A tyrosine on a loop of Leptospira hypoxanthine phosphoribosyltransferase marks the site studied here, beside a helix and a short strand. The binder is a nanobody. All structures and binding effects described come from a predictive model, not from laboratory tests.

Target sequence: MKALFSEERIHNRVDELGREISRDFLGKELILIGVLNGGFIFTADLCRSIAIPHEIDFIGASSYGDEKESSGKIEYTKFLKRSIKGKSVLIVEDIVDTGRTLEFLVNDLMKHQPLSLKIAALFWKKEKANPHLYVDYYGFEIGDEYLVGYGLDHAGMYRNLPYVASLEPDDSKDD

Starting nanobody: QVQLQESGGGLVQAGGSLRLSCAASGNIRGMSIMGWYRQAPGKEREFVAAILLGGELNYADSVKGRFTISRDNAKNTVYLQMNSLKPEDTAVYYCASIYNDYWGQGTQVTVSS

Co-folded model of the target and the binder:
């Protein structure tokens, strides 16, 4: 395991994003929608860095157990409790890669008729991103690293780490 | 930068029809979700219709069955066909993109009784 993003570096970047969002959404009816489970820590820290009044809700969605050619079948594990109609929505994700889960969520949330919808992600795999999606606020651009910590898991583990690390194949050289 | 330009608004009698157009230009990457909103005097801006990712159509309940949204990708143009118009449909109509921070200047629709 190789540490890539320290607790301090993440904290500083989240503060920057919070200030930016506060400016951009000043005077608007803002609601954050955190995507569980991976996004729960980023959402908690981000909302505390946003200086304007706002609502917070969460959704749970999973796409797993698919065959290799997954058609992107998404199941909700938690539904929104608050209405988003007429509100400025900010989806808060931990990581965006191909964006298939995010496409589904964007379409579904748009059916509830928000005034606007934007995306915040702590990590963005921009080179692999879906050309139909743009991440409006991002913490860091990353490559193909497999990340754990700060809400990100491997097999349910490591979400509690205050930093973000990569799991690397070279860590297994000690057989 | 994205520019959205509405046209086709005007004055029409109740029961009449209008077709609004929204021409999109600039650096739009695949105009993923396009929609129409409207704002009547003294009221908040409200959703009218949208074309979602993958082409699914979404309408406000107040316009279902009367309004039809469509798209001509070759022209980068989104249309709103408005039939059976009512005085309550009087508003400035705005075209918007997926980010909804890209808005047109609006086109006035006035429906007289």
């Amino acid at each position: 395991m190789k540490a890539l993003f320290s607790e301090e570096r993440i904290h500083n970047r989240v503060d920057e994003l919070g200030r930016e969002i506060s400016r951009d959404f000043l005077g608007k009816e803002l609601i954050l929608i955190g995507v569980l489970n991976g996004g729960f820590i980023f959402t908690a820290d981000l909302c505390r860095s946003i200086a304007i009044p706002h609502e917070i809700d969460f959704i749970g969605a999973s796409s797993y157990g698919d065959e290799k050619e997954s058609s992107g079948k998404i199941e909700y594990t938690k539904f929104l409790k608050r209405s988003i109609k007429g509100k400025s929505v900010l989806i808060v994700e931990d990581i965006v890669d191909t964006g298939r889960t995010l496409e589904f969520l964007v379409n579904d949330l748009m059916k509830h008729q928000p005034l606007s919808l934007k995306i915040a992600a702590l990590f963005w795999k921009k080179e692999k991103a879906n050309p139909h999606l743009y991440v409006d606020y991002y913490g860091f651009e990353i490559g193909d690293e497999y990340l754990v910590g700060y809400g990100l898991d491997h097999a349910g583990m490591y979400r509690n780490l205050p930093y973000v690390a990569s799991l690397e194949p070279d860590d297994s050289k000690d057989d | 930068q994205v520019q959205l330009q509405e046209s086709g608004g005007g004055l029409v009698q109740a029961g009449g029809s209008l077709r609004l157009s929204c021409a999109a230009s600039g650096n739009i990457r695949g105009m993923s979700i396009m929609g129409w909103y409207r704002q009547a005097p003294g009221k908040e801006r409200e959703f009218v219709a949208a074309i979602l990712l993958g082409g699914e159509l979404n309408y406000a309940d107040s316009v279902k069955g009367r309004f039809t949204i469509s798209r001509d990708n070759a022209k980068n143009t989104v249309y709103l066909q408005m039939n059976s118009l009512k005085p309550e449909d009087t508003a400035v109509y705005y075209c918007a993109s997926i980010y909804n921070d890209y808005w047109g200047q609006g086109t006035q629709v006035t429906v007289s009784s």

Numbering is sequential along each chain, not by an antibody scheme. Every substitution is in the binder, and each candidate is compared with the working design, the best so far.

Q: In CDR1, Arg29 grazes target Pro131, while Ser32 rests on target His132 and hydrogen-bonds to its backbone. Are Arg29 to Ser and Ser32 to Tyr expected to keep, gain or lose binding?

A: They are likely to lose a great deal. No reliable complex emerges. Tyrosine may be too bulky for the serine's place, but neither substitution is tested alone.

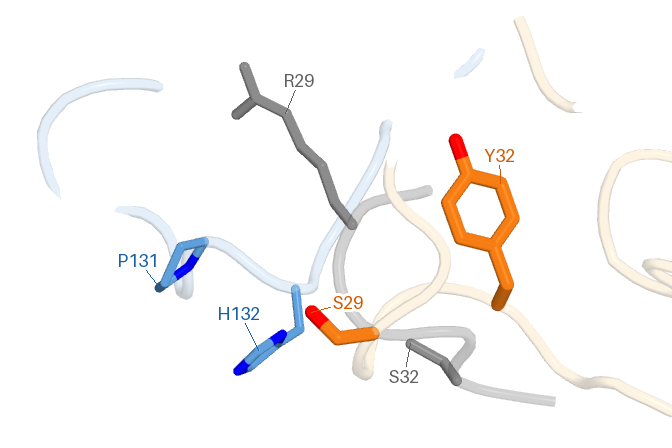
Ser32 to Tyr and Arg29 to Ser near target Pro131 and His132, with old side chains gray, new ones orange and target residues blue. Dashes in these pictures mark polar contacts in a single prediction; the text goes by what most predictions agree on, which may be fewer bonds.

Q: Leu52 in CDR2 lies against target helix residues Asn107, Met110 and Lys111, and Ile98 in CDR3 brushes target Leu117. With Leu52 to Gln and Ile98 to Trp, which way would binding move?

A: Sharply downward, most likely. The model cannot place this binder with confidence. Lost nonpolar contact or crowding by tryptophan could be responsible.

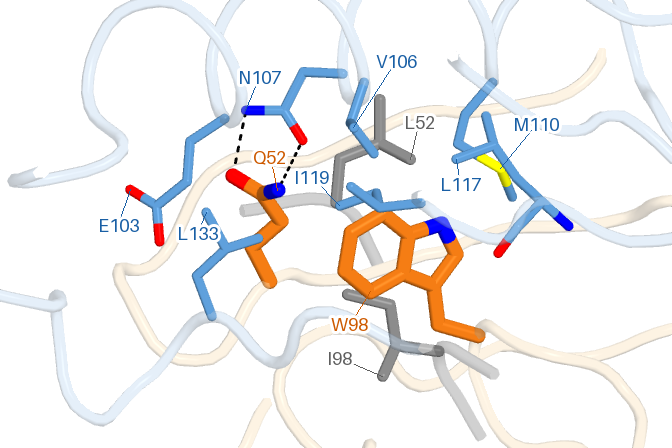
Ile98 to Trp and Leu52 to Gln, with target Asn107, Met110 and Leu117.

Q: Leu53 in CDR2 covers target Glu103, Val106 and Asn107. Tyr59 in CDR2 and Asn100 in CDR3 have no steady partners. Judge Leu53 to Asn, Tyr59 to Val and Asn100 to Val: does predicted binding drop?

A: Yes, steeply, leaving no trustworthy pose. Small, polar asparagine may cover the helix poorly, though the other substitutions could also matter.

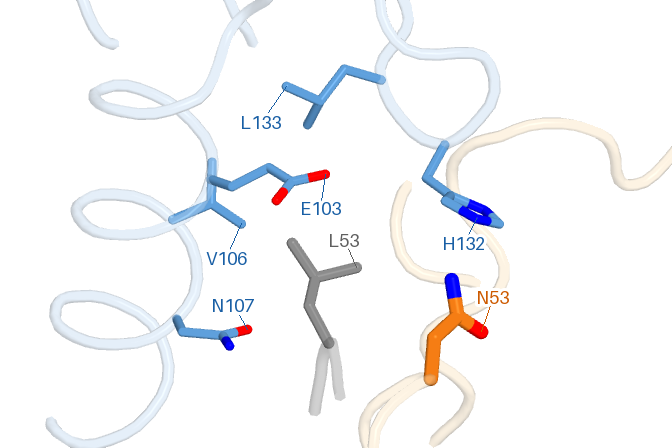
Leu53 to Asn, overlaid on the earlier pose, with target Glu103, Val106 and Asn107.

Q: Leu53 sits on the helix, Asn58 in CDR2 skims target Met110 and Lys111, and Tyr99 in CDR3 touches target Tyr134 and bonds to its backbone. Would Leu53 to Tyr, Asn58 to Tyr and Tyr99 to Arg bind less well?

A: No, the prediction is far better, and this becomes the working design. Tyr53 keeps the helix contacts, reaches target His132 and Leu133, and hydrogen-bonds to the His132 backbone. Tyr58 leans on target Lys111 and bonds to its backbone.

Arg99 lies along target Leu117 and Ile119, bonds to the backbones of Leu117 and Tyr134, and forms a salt bridge with Asp136. Its long stem and charged tip seem suited to a nonpolar patch ending in an acid. The credit belongs to the set.

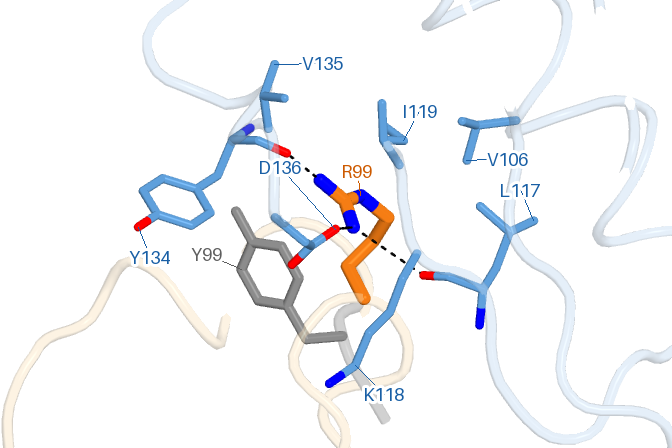
Tyr99 to Arg, with target Leu117, Ile119, Tyr134 and Asp136.

Q: Binder Tyr53 now spans the target's helix and His132 loop, and Tyr58 bonds to target Lys111. Are Tyr53 to Thr and Tyr58 to Phe predicted to be favourable or unfavourable?

A: Strongly unfavourable. Thr53 hydrogen-bonds to target Asn107 but no longer rests on Val106, His132 or Leu133. Phe58 touches target Lys111 and Gln113 without the hydrogen bond. Shorter reach and a missing hydroxyl may both contribute.

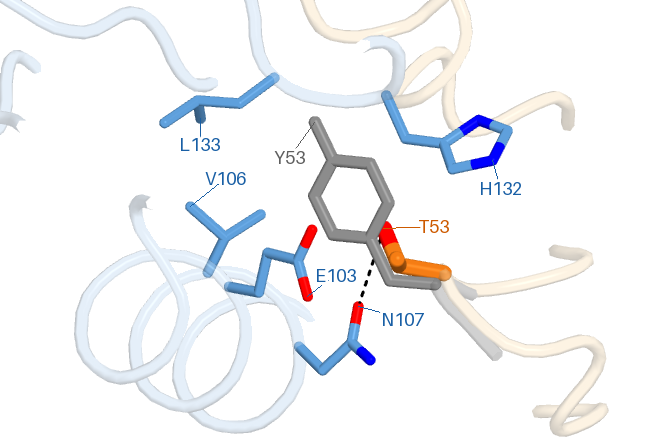
Tyr53 to Thr, with target Val106, Asn107, His132 and Leu133.

Q: Binder Arg29 rests on target Tyr134, Tyr53 joins helix to loop, and Arg99 pairs with target Asp136. With Arg29 to Phe, Tyr53 to Trp and Arg99 to Tyr, would binding suffer?

A: Yes, badly, by prediction, and no convincing pose is found. Tyrosine at 99 cannot make the salt bridge, and tryptophan may fit poorly at 53.

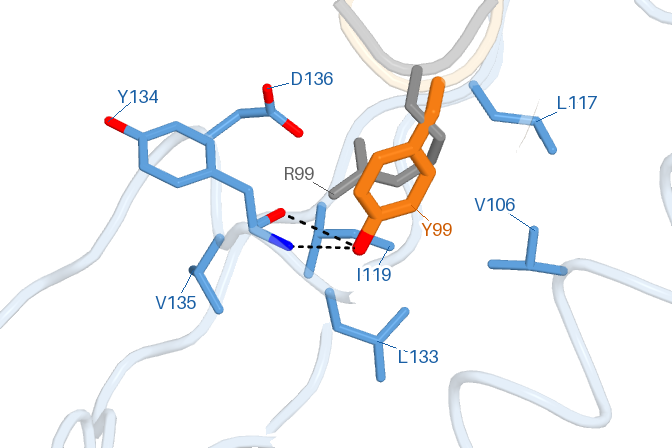
Arg99 to Tyr, with target Leu117, Tyr134 and Asp136.

Q: Binder Leu52 touches target Asn107 and Met110, next to the helix-spanning Tyr53. Should we expect Leu52 to Asn and Tyr53 to Leu to keep, gain or lose binding?

A: A heavy loss is likely. Asn52 hydrogen-bonds to target Asn107, Leu53 rests only on target His132, and binder Glu56 loses its salt bridge to target Lys111. CDR2 appears to loosen its hold on the helix.

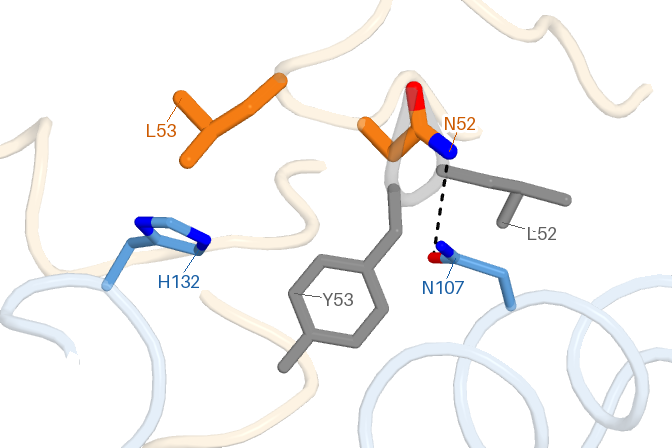
Tyr53 to Leu and Leu52 to Asn, with target Asn107 and His132.

Q: In CDR1, Ile28 has no lasting target contact and Arg29 lies on target Tyr134. Suppose the working design acquires Ile28 to Arg and Arg29 to Tyr: where would binding move?

A: Upward, most likely, and both are carried forward. Arg28 finds no steady partner, while Tyr29 rests on target Pro131 and Tyr134. Binder Arg99 adds target Val106 and Met110, though some contacts elsewhere fade. A flat ring plausibly suits these cyclic side chains, but its share is not isolated.

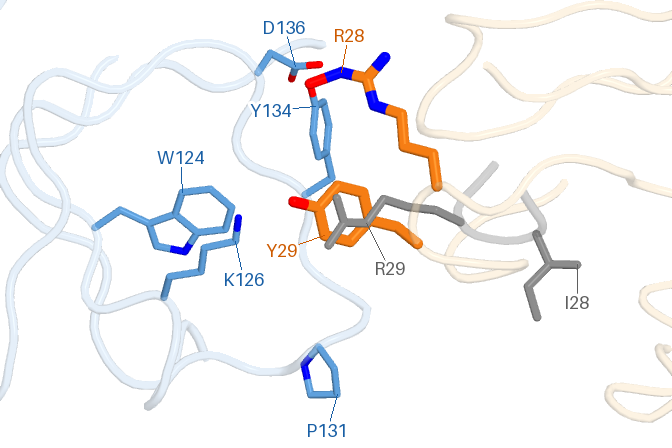
Arg29 to Tyr and Ile28 to Arg, with target Pro131 and Tyr134.

Q: Binder Leu52 now touches target Asn107 and Lys111, and Asn100 lightly brushes target Met110 and Pro114 through Ser116. Judge Leu52 to Asn with Asn100 to Thr: does computed binding drop?

A: Yes, a long way. Asn52 again bonds to target Asn107, and Thr100 grazes target Lys118. The binder shifts, taking Tyr53 off target Glu103 and Val106. A hydrogen bond seems a poor exchange for leucine's nonpolar surface.

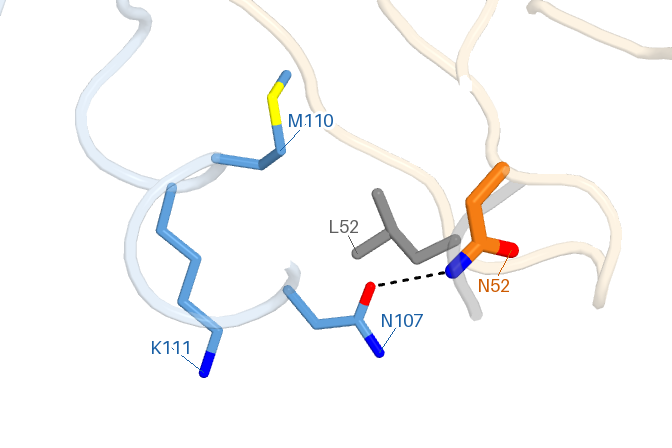
Leu52 to Asn, with target Asn107, Met110 and Lys111.

Q: Binder Leu52 and Tyr53 together cover the target helix from Glu103 to Lys111. Would Leu52 to Ile and Tyr53 to Trp bind less well than the working design?

A: Yes, far less well in the model, which settles on no dependable pose. Both keep their chemical class, so shape may matter: isoleucine branches earlier and tryptophan is wider.

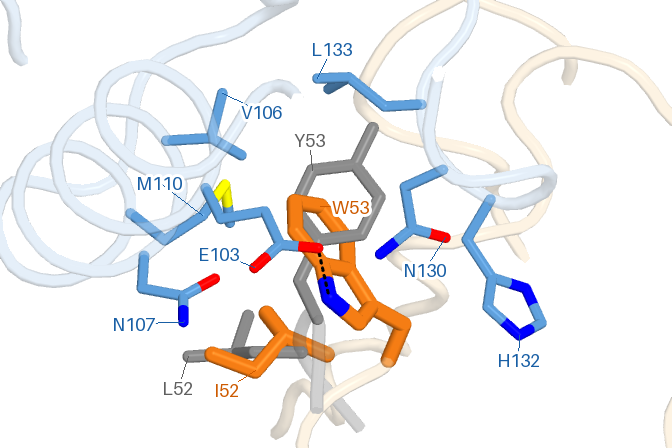
Tyr53 to Trp and Leu52 to Ile, with target Val106, Asn107 and Met110.

Q: Binder Tyr53 contacts the helix and target Leu133, and Tyr58 lies against target Lys111. Does the model rate Tyr53 to Phe with Tyr58 to Arg as favourable or unfavourable?

A: Very unfavourable. Phe53 keeps the tyrosine's contacts, but Arg58 brings positive charge close to target Lys111, and binder Glu56 loses its salt bridge there. Repulsion is the likelier cause, although the lost hydroxyl at 53 may count.

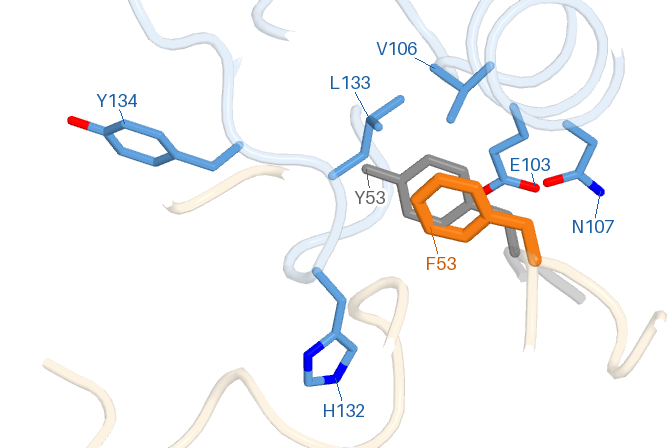
Tyr53 to Phe, with target Glu103, Val106, Asn107 and Leu133.

Q: Binder Arg28 has no steady partner, whereas Arg99 touches target Val106, Met110, Leu117 and Ile119 and pairs with Asp136. If Arg28 to Ser and Arg99 to Gly were made, would binding suffer?

A: Yes, a severe loss is predicted, with no credible complex. Glycine removes a well-connected side chain and loosens the loop, which probably explains much of this.

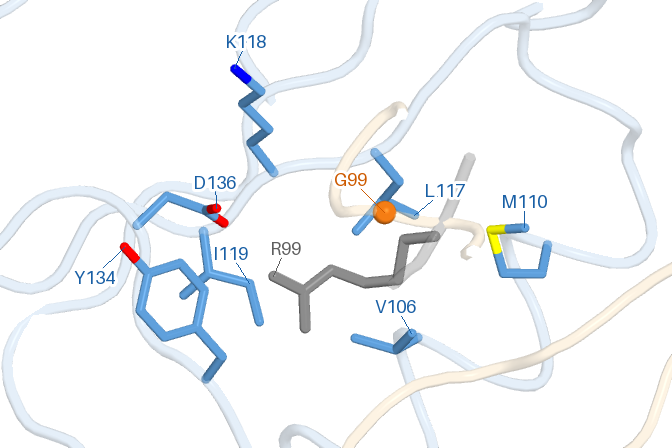
Arg99 to Gly, overlaid on the earlier pose, with target Leu117, Ile119 and Asp136.

Q: Binder Tyr29 sits on target Pro131 and Tyr134, and Tyr53 on the helix and target Leu133. Are Tyr29 to Ile and Tyr53 to His expected to keep, gain or lose binding?

A: They probably lose much of it, and the binder's placement becomes uncertain. Both replacements are smaller and may leave these surfaces poorly covered.

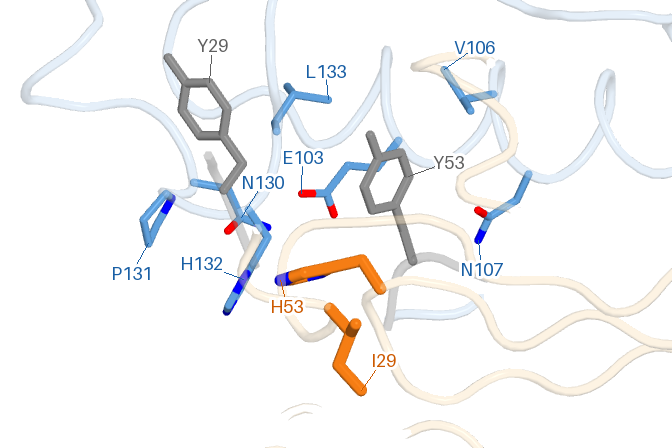
Tyr53 to His and Tyr29 to Ile, overlaid on the earlier pose, with target Val106, Pro131 and Leu133.

Q: Binder Arg28 lacks a partner, Glu56 in CDR2 pairs with target Lys111, and Asn100 makes only glancing contacts. Given Arg28 to Lys, Glu56 to Gln and Asn100 to Phe, which way would binding go?

A: Downward, most likely, though less steeply than in the earlier losses. Lys28 stays unengaged, Phe100 reaches target Tyr134, and neutral Gln56 only skims target Asn107 and Lys111. The lost salt bridge may outweigh the new ring contact.

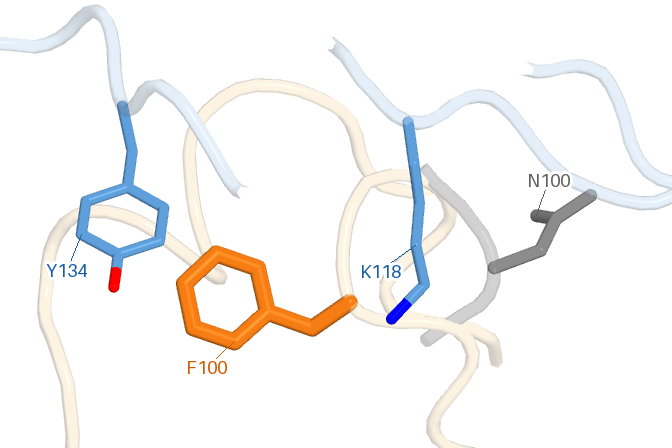
Asn100 to Phe, with target Lys118 and Tyr134.

Q: Binder Tyr29 rests on target Pro131 and Tyr134, and Leu52 on target Asn107 and Lys111. Judge Tyr29 to Trp with Leu52 to Ile: does modelled binding drop?

A: Yes, sharply. Trp29 gives up the tyrosine's contacts, leaving a backbone hydrogen bond to target His132, and Ile52 retains only target Asn107. Neither shape appears to fit as well.

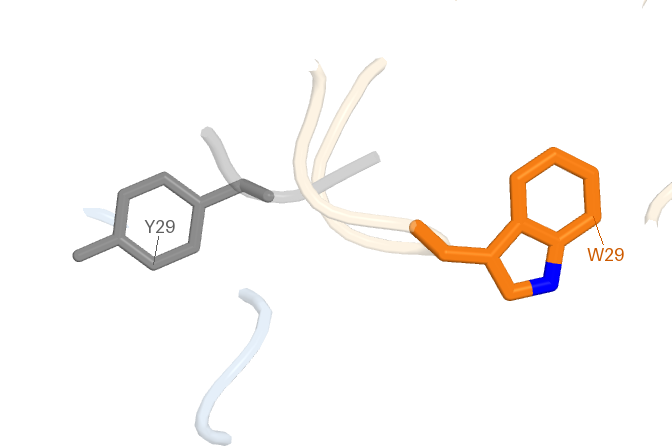
Tyr29 to Trp, with no target residue near enough to draw.

Q: Binder Arg28 makes no steady contact, and Asn100 hardly meets the target around Pro114. Would Arg28 to Gln and Asn100 to Ser bind less well?

A: No, they are predicted to bind better, and both are kept. Gln28 rests on target Tyr134 and Ser100 hydrogen-bonds to it. The pose shifts, moving binder Tyr29 off that ring and Met31 onto target His132. Neutral polar groups may suit the exposed tyrosine, though the two effects cannot be separated.

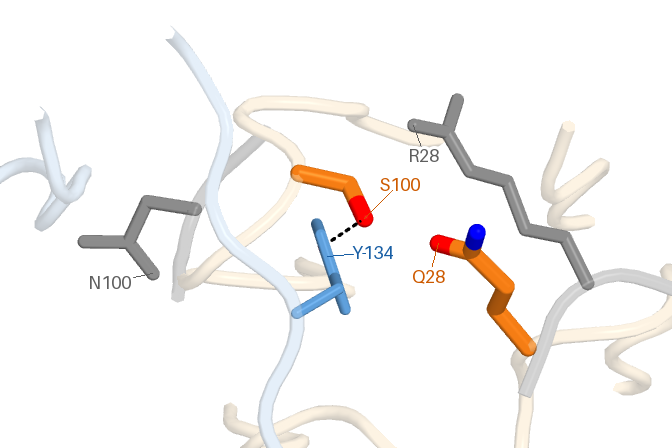
Asn100 to Ser and Arg28 to Gln, with target Tyr134.

This last candidate is the best overall, with a confidently modelled interface and far better predicted binding than the start. It carries Ile28 to Gln, Arg29 to Tyr, Leu53 to Tyr, Asn58 to Tyr, Tyr99 to Arg and Asn100 to Ser.

Final nanobody: QVQLQESGGGLVQAGGSLRLSCAASGNQYGMSIMGWYRQAPGKEREFVAAILYGGELYYADSVKGRFTISRDNAKNTVYLQMNSLKPEDTAVYYCASIRSDYWGQGTQVTVSS

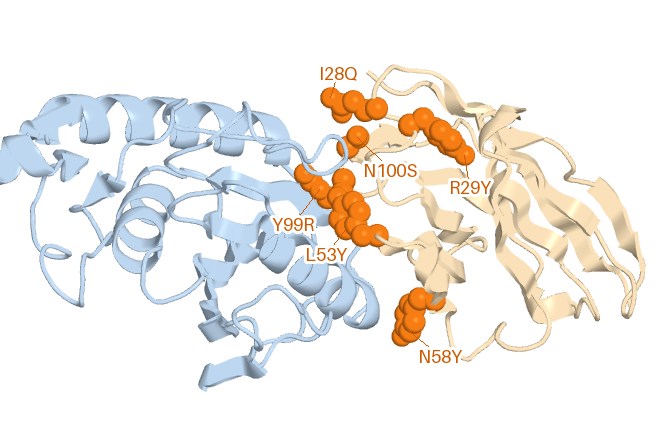
The final complex, with the target pale blue, the binder pale orange and side chains that differ from the start as orange spheres.

Along the target helix, the predictions favor binder Leu52 for nonpolar cover and Tyr53 for reaching across to the His132 loop. Target Lys111 suits an acid at binder position 56 and tyrosine at 58. Arginine at 99 serves the target's Leu117, Ile119 and Asp136 together, while neutral polar residues at 28 and 100 suit target Tyr134. Binder Tyr37, Phe47, Ile98, Asp101 and Trp103 complete the interface along the target's Gln113 to Leu117 stretch, with Asp101 also pairing with target Lys28.

The predictions discourage positive charge beside target Lys111, replacing Leu52, shrinking or widening the ring at 53, and giving up Arg99. Because every candidate combines substitutions, each single-position preference remains an inference.